User: How does this starting nanobody sit on its target, methylthioribose-1-phosphate isomerase?

Target: MSLESLRYRRGSLRVLNQLLLPQRSCYEPIGGVRQGWEAIRAMQVRGAPAIAIVGCLSLAVELHGGAGMGQGKAGLETFIHDSLRYLVTARPTAVNMARAAEELGAFTSQEAQREEATAESLRESVIQWAEAMLEKDLRDNRSIGEHGARHLLQASPQDKVTVLTHCNTGSLATAGYGTALGVIRSLHALGCLAHVYCTETRPYNQGARLTAYELVYEHIPATLIADSMVSVAMKEKGVSGEWETRQPDPTATGASWPC

Starting nanobody: QVQLQESGGGLVQPGGSLRLSCAASGFDDDYSMMSWVRQAPGEGREWVSSISFFLGSTYYADSVKGRFTIARDNVKNTLYLLMDSLKSDDTAVYYCARREFFTGDDSWGQGTQVTVSS

Predicted complex (target, then binder):
Amino acid sequence: MSLESLRYRRGSLRVLNQLLLPQRSCYEPIGGVRQGWEAIRAMQVRGAPAIAIVGCLSLAVELHGGAGMGQGKAGLETFIHDSLRYLVTARPTAVNMARAAEELGAFTSQEAQREEATAESLRESVIQWAEAMLEKDLRDNRSIGEHGARHLLQASPQDKVTVLTHCNTGSLATAGYGTALGVIRSLHALGCLAHVYCTETRPYNQGARLTAYELVYEHIPATLIADSMVSVAMKEKGVSGEWETRQPDPTATGASWPC
Amino acid sequence: QVQLQESGGGLVQPGGSLRLSCAASGFDDDYSMMSWVRQAPGEGREWVSSISFFLGSTYYADSVKGRFTIARDNVKNTLYLLMDSLKSDDTAVYYCARREFFTGDDSWGQGTQVTVSS
């Protein structure tokens, strides 16, 4: 089972507390918007896509639990707008949360104006919007991983490939599948992955620790190496491709293609 | 071009059953909500039921809960509304509607008449 930055089912959101890694893998429940705000503020979730998804899903959980019930369509609409405005304050520099709040806010207003709309239908539409955001992130990142794995396999004369990665671009930066580590996960699932070499990165070396942690958690054969060992690993270990993302771009598929 | 076409309406006695169909075409994405909405003569539109096209989660208005079932067939790209225990209050034109969450696309079919009468 892959390590995920969040786990979601209708009415239930849990977020991996990344501040406790690598020593502990603890998922903390998010029961609503306040707890989502706190998780974002405290940096328990990192990466701009994951922040926006946690924010919107925290609202979905609170709505599922009955928030705004008995206040009519107009009262529920006000609650949703106020909640989105509040979530944006958790980290004012998180532009993806602000963009998601604007988009979901506009969607909410349009749905509330529809002639057939009721408080029931508005509640469900907003919950489903947040769920669609999660599904889209998962599908987009899986598609990147599968395409990258296919590319490496087509370019390699070997049945199994060895890859090198320079930074943490896994599930901890996204909702689940990741970008560059998504390629590694796709190769592993196909039985086409021989080994992964991870490099230490500066200044804090946190990217290498998180990358190695994700790979060990998923039982993917990996070795952590110093940057000075990259040339030796490529020559002596038969590395088939190199994969990196320079400072993850949460709104784009910024994963480097191999090599 | 999104196209939605309803069928399966008709005349039925109280307590009877009908199955409505909505054939959908002209879209590639599946981040949408599909809904059944009805309109009785001289009245406004009333939401009946919705299904997320991407997750399959279903939702119902209180007035139809327990009697109606919304379903989809992803292979045929078809939405259904199974209506049981029909009442005269269910008499309306039933519309299929699709709302894509991220583009804002909003598409409606032409409707199919359901009449519940002795």

Model: All structures and outcomes here come from computational models, not measurements. Numbering is sequential along each chain.

The nanobody lies across a largely helical surface. Its CDR3 residues Phe101 and Phe102 cover target Trp129 and Ala132, while its Asp30, Arg45 and Asp106 form salt bridges with target Arg139, the Glu115/Glu116 pair and Arg114, respectively. This design is the first parent sequence.

User: Gain, loss or no change from Met33Arg in CDR1?

Model: A predicted loss, so the parent sequence stays. Methionine rests against target Ser125 and Gln128. Arginine forms a salt bridge with target Glu111 and a hydrogen bond to Ser125, but approaches the positive Arg114. Binder Arg45 also stops packing against target Glu116, and binder Asp62 loses a backbone hydrogen bond with target Glu120. These costs may outweigh the new bonds.

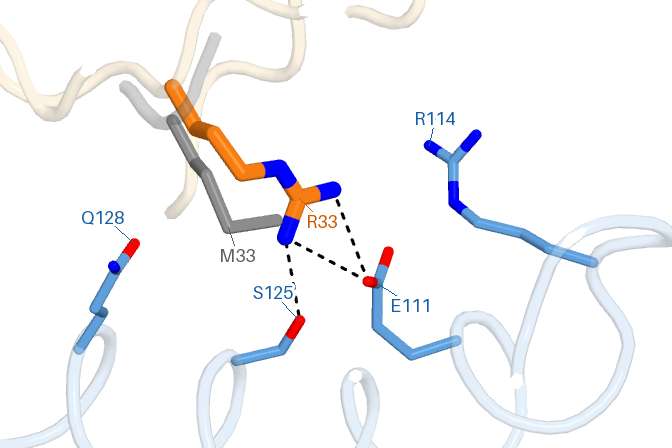
Met33Arg, with the old side chain gray, the new one orange, and target Glu111, Arg114, Ser125 and Gln128 blue. Dashes in these pictures mark polar contacts in a single prediction; the description keeps to bonds found in a majority of the models.

User: Would swapping the parent sequence for the Ser52Arg, Tyr59Leu, Phe102Met variant improve binding?

Model: No, a large predicted setback. In the parent sequence, CDR2's Ser52 touches target Gln128, its neighbor Tyr59 meets target Arg10, Glu124 and Gln128, and Phe102 covers the target's Trp129 patch. The variant cannot be placed reliably, so contacts cannot show which mutation is responsible.

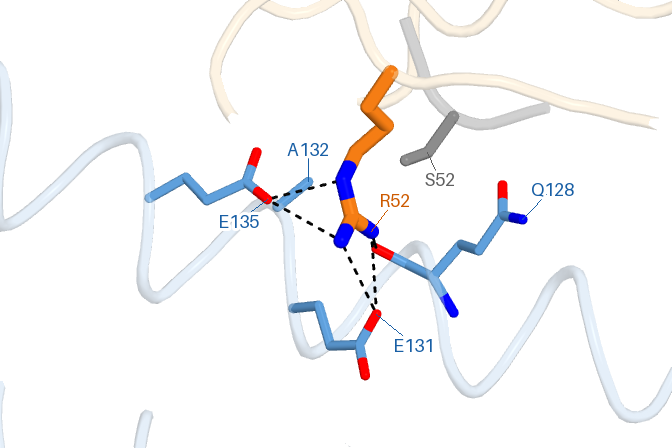
Ser52Arg with target Gln128, Glu131, Ala132 and Glu135.

User: Quick check on Ser50Asn in CDR2: gain, loss or wash?

Model: A computed gain. Serine makes no consistent contact, whereas asparagine's longer amide side chain hydrogen-bonds to target Gln128, which probably explains the benefit. This variant becomes the parent sequence.

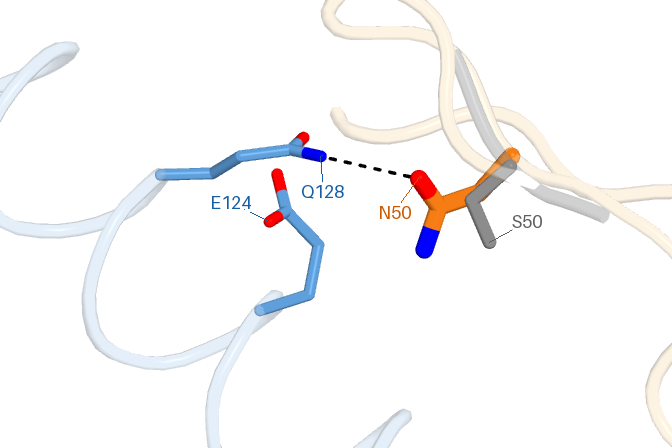
Ser50Asn with target Glu124 and Gln128.

User: Pick the word for binding with Asp106Thr in CDR3: stronger or weaker?

Model: Much weaker, by prediction, so Asp106 stays. Its salt bridge with target Arg114 gives way to a glancing contact from the neutral, branched threonine. Charge, shape or both could matter.

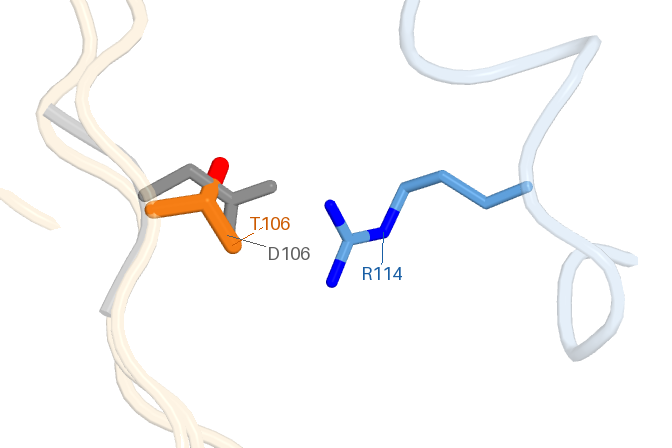
Asp106Thr with target Arg114.

User: Any binding penalty from Met33Arg, now with Asn50 present?

Model: None; it is a predicted bonus and joins the parent sequence. Arginine again replaces methionine's packing with bonds to target Glu111 and Ser125, still near Arg114, but this time nothing is lost elsewhere. Since binder Asn50 is the only sequence difference between the two cases, it may steady an arrangement that accommodates arginine.

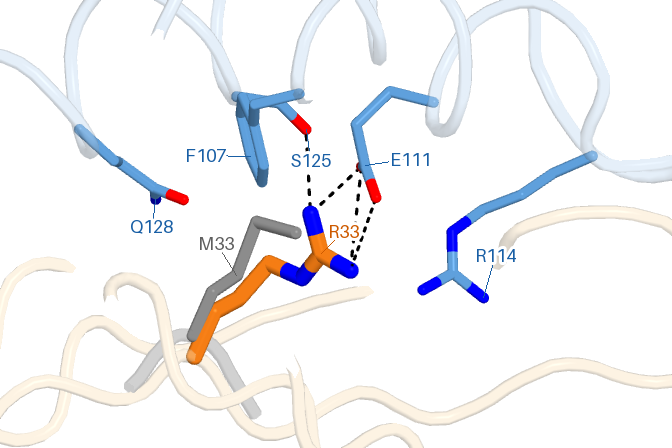
Met33Arg with target Phe107, Glu111, Arg114, Ser125 and Gln128.

User: Predict the consequence of Ser52Thr and Phe53Arg in CDR2, plus Arg99Asp in CDR3.

Model: Stronger engagement is expected, and all three carry forward. Binder Arg99 touches target Phe107 and hydrogen-bonds to Gln110, but sits near the like-charged Arg114. Aspartate turns that repulsion into a salt bridge, though it lies near the target's negative Glu111.

Binder Thr52 packs against target Gln128, which serine now only grazes, and position 53 makes no consistent contact either way. Binder Arg33 gains a hydrogen bond to target Gln128, while binder Val37, Phe54 and Leu55 each lose a contact. The charge reversal plausibly helps, but no mutation can be credited alone.

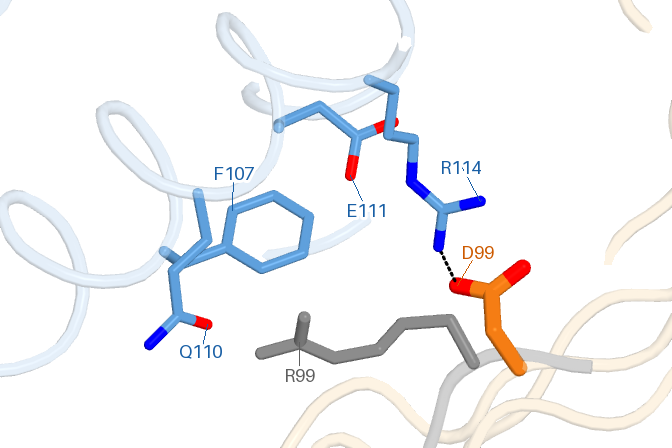
Arg99Asp with target Phe107, Gln110, Glu111 and Arg114.

User: Gain, loss or no change from Tyr59Gln in CDR2?

Model: A modelled loss, so tyrosine stays. Its ring now lies against target Ser121 and Glu124, and glutamine keeps only Glu124. Binder Val37 regains target Glu116, but binder Trp47 loses target Arg114, and the parent sequence's salt bridge from Asp29 to target Arg139 breaks. The ring may help seat the wider interface.

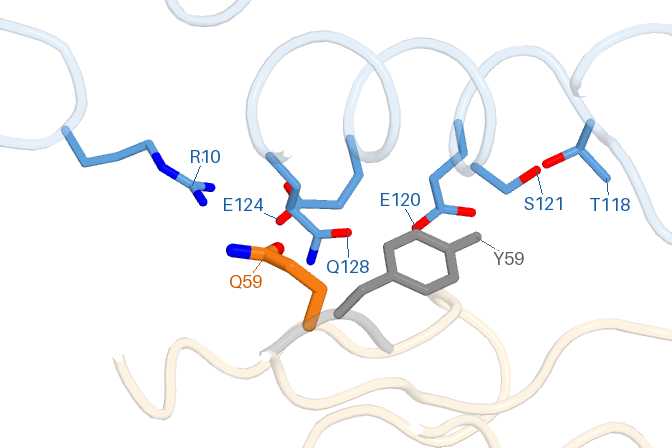
Tyr59Gln with target Arg10, Ser121, Glu124 and Gln128.

User: Would swapping the parent sequence for the Tyr59Phe variant improve binding?

Model: No, it is predicted to be a lateral move and is not adopted. Phenylalanine keeps the packing against target Ser121 and Glu124 and adds Glu120, suggesting that tyrosine's hydroxyl is dispensable.

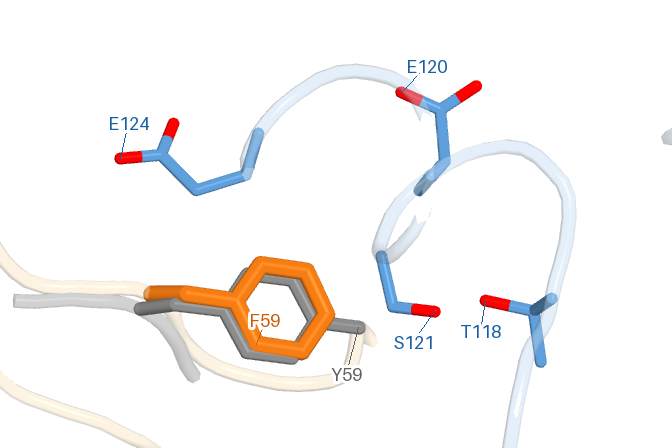
Tyr59Phe with target Thr118, Glu120, Ser121 and Glu124.

User: Quick check on Tyr59Trp: gain, loss or wash?

Model: A computed wash, leaving the parent sequence unchanged. The larger ring covers the same target Ser121 and Glu124. Binder Phe54 gains a backbone hydrogen bond with target Arg139, without evident benefit.

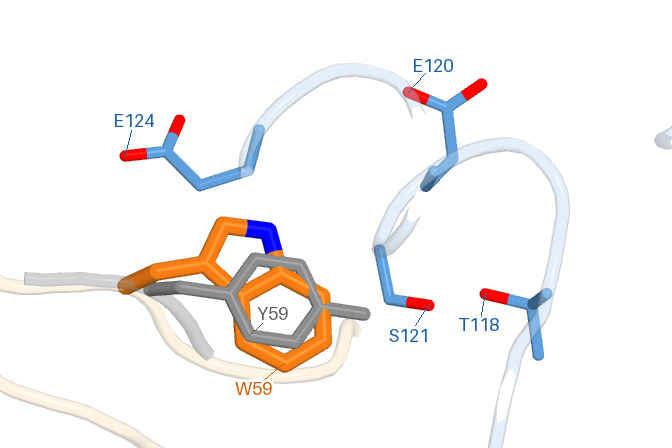
Tyr59Trp with target Thr118, Glu120, Ser121 and Glu124.

User: Stronger or weaker binding for Asp29Gln in CDR1?

Model: Far weaker, the prediction says, so Asp29 stays. Neutral glutamine cannot reproduce its salt bridge with target Arg139. That is a plausible cause, but the variant has no dependable modelled position to confirm it.

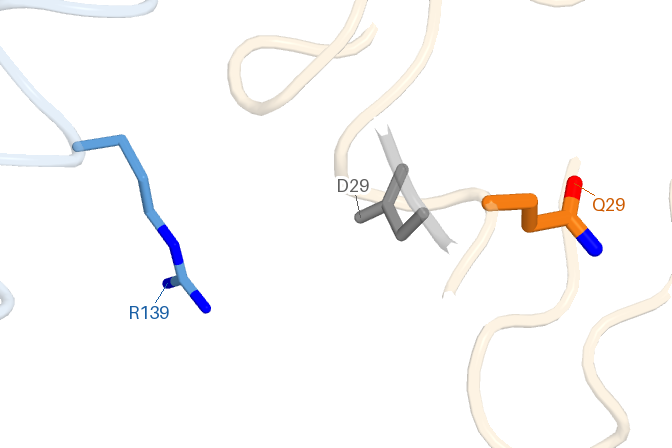
Asp29Gln with target Arg139.

User: Any penalty from combining Thr52Val, Phe101Asn and Asp106Thr?

Model: Yes, a large predicted penalty, and none is kept. Valine preserves the packing against target Gln128. Asn101, however, only brushes target Phe107, Gln128, Trp129 and Ala132, where phenylalanine fits closely, and Thr106 reduces the salt bridge with target Arg114 to a hydrogen bond. Binder Val37, Phe54 and Leu55 gain contacts, while Asp29, Tyr31 and Arg33 each lose one. Removing a ring from a mostly hydrophobic patch probably hurts, but Asp106Thr is costly alone in an earlier parent sequence, so the blame cannot be divided.

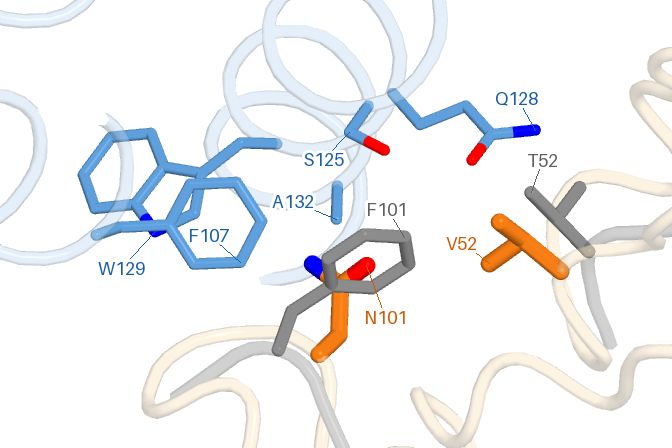
Phe101Asn and Thr52Val with target Phe107, Gln128, Trp129 and Ala132.

User: Predict what Asp29Leu, Arg33Tyr and Asn50Ser together do to engagement.

Model: Much weaker engagement is expected, so the parent sequence stands. The mutations replace side chains that form salt bridges with target Arg139 and Glu111 and hydrogen bonds with Ser125 and Gln128. Losing that polar network is a likely cause, although the variant's placement is too uncertain to assign new contacts.

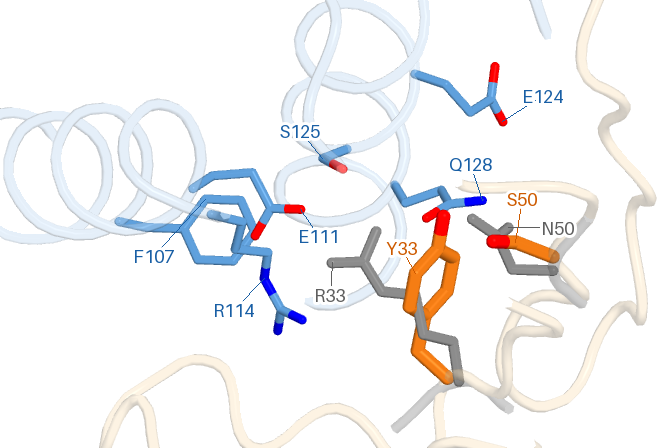
Arg33Tyr and Asn50Ser, overlaid on the parent sequence's pose, with target Glu111, Arg114, Ser125 and Gln128.

User: Gain, loss or no change from Asp106Asn?

Model: Essentially no predicted change, and aspartate stays. Asparagine gives up the salt bridge with target Arg114 and makes no lasting contact. Meanwhile, binder Leu55 regains target Glu131, and binder Asp99 no longer crowds target Glu111, which may compensate. Lost charge alone therefore seems insufficient to explain Asp106Thr; threonine's branching or the different parent sequence may matter.

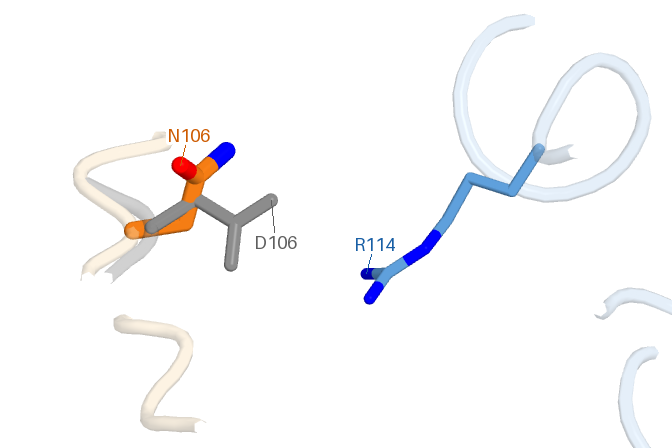
Asp106Asn with target Arg114.

User: Would replacing the parent sequence with the Tyr59Asn variant improve binding?

Model: No, a large computed setback. Asparagine touches and hydrogen-bonds to target Glu124 but gives up Ser121. As with glutamine, binder Asp29 loses target Arg139 and binder Trp47 loses target Arg114. Binder Asp30 takes over the salt bridge and binder Val37 meets target Glu116, apparently without making up for the missing ring.

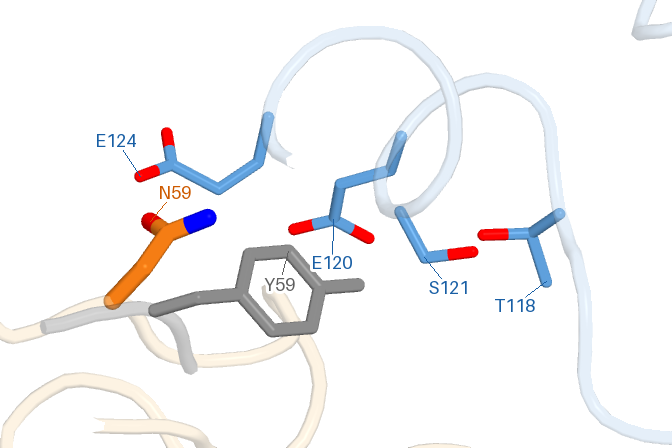
Tyr59Asn with target Thr118, Glu120, Ser121 and Glu124.

User: Which design comes out best, and what does this target want?

Model: The best carries Met33Arg, Ser50Asn, Ser52Thr, Phe53Arg and Arg99Asp. It is predicted to bind far better than the start, with a confidently modelled interface.

Final nanobody: QVQLQESGGGLVQPGGSLRLSCAASGFDDDYSRMSWVRQAPGEGREWVSNITRFLGSTYYADSVKGRFTIARDNVKNTLYLLMDSLKSDDTAVYYCARDEFFTGDDSWGQGTQVTVSS

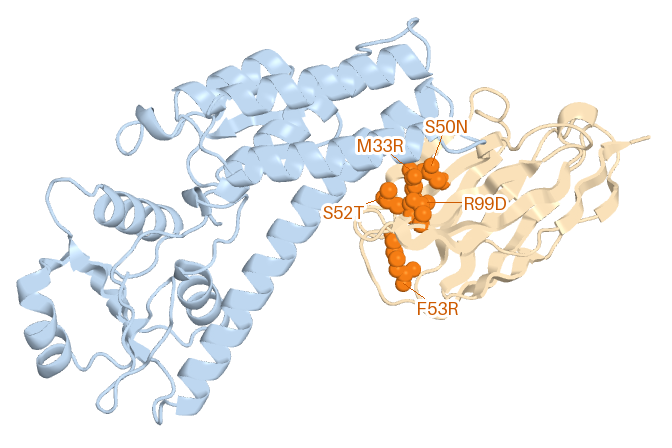
The final complex, with the target pale blue, the binder pale orange and the mutated side chains as orange spheres.

The predictions favor aromatic packing surrounded by matched polar groups. Binder Phe101 and Phe102 cover the target's Trp129 patch, though neither is tested alone. Binder Asp29 pairs with target Arg139, and binder Asp99 with target Arg114. Binder Asn50 and Thr52 meet target Gln128, while binder Arg33 reaches target Glu111 and helps once Asn50 is present.

On the binder, position 59 prefers an aromatic ring, with tyrosine, phenylalanine and tryptophan about equal, and position 106 accepts aspartate or asparagine. The predictions argue against amides at 59, threonine at 106, glutamine at 29 and, less certainly, removing either ring at 101 or 102.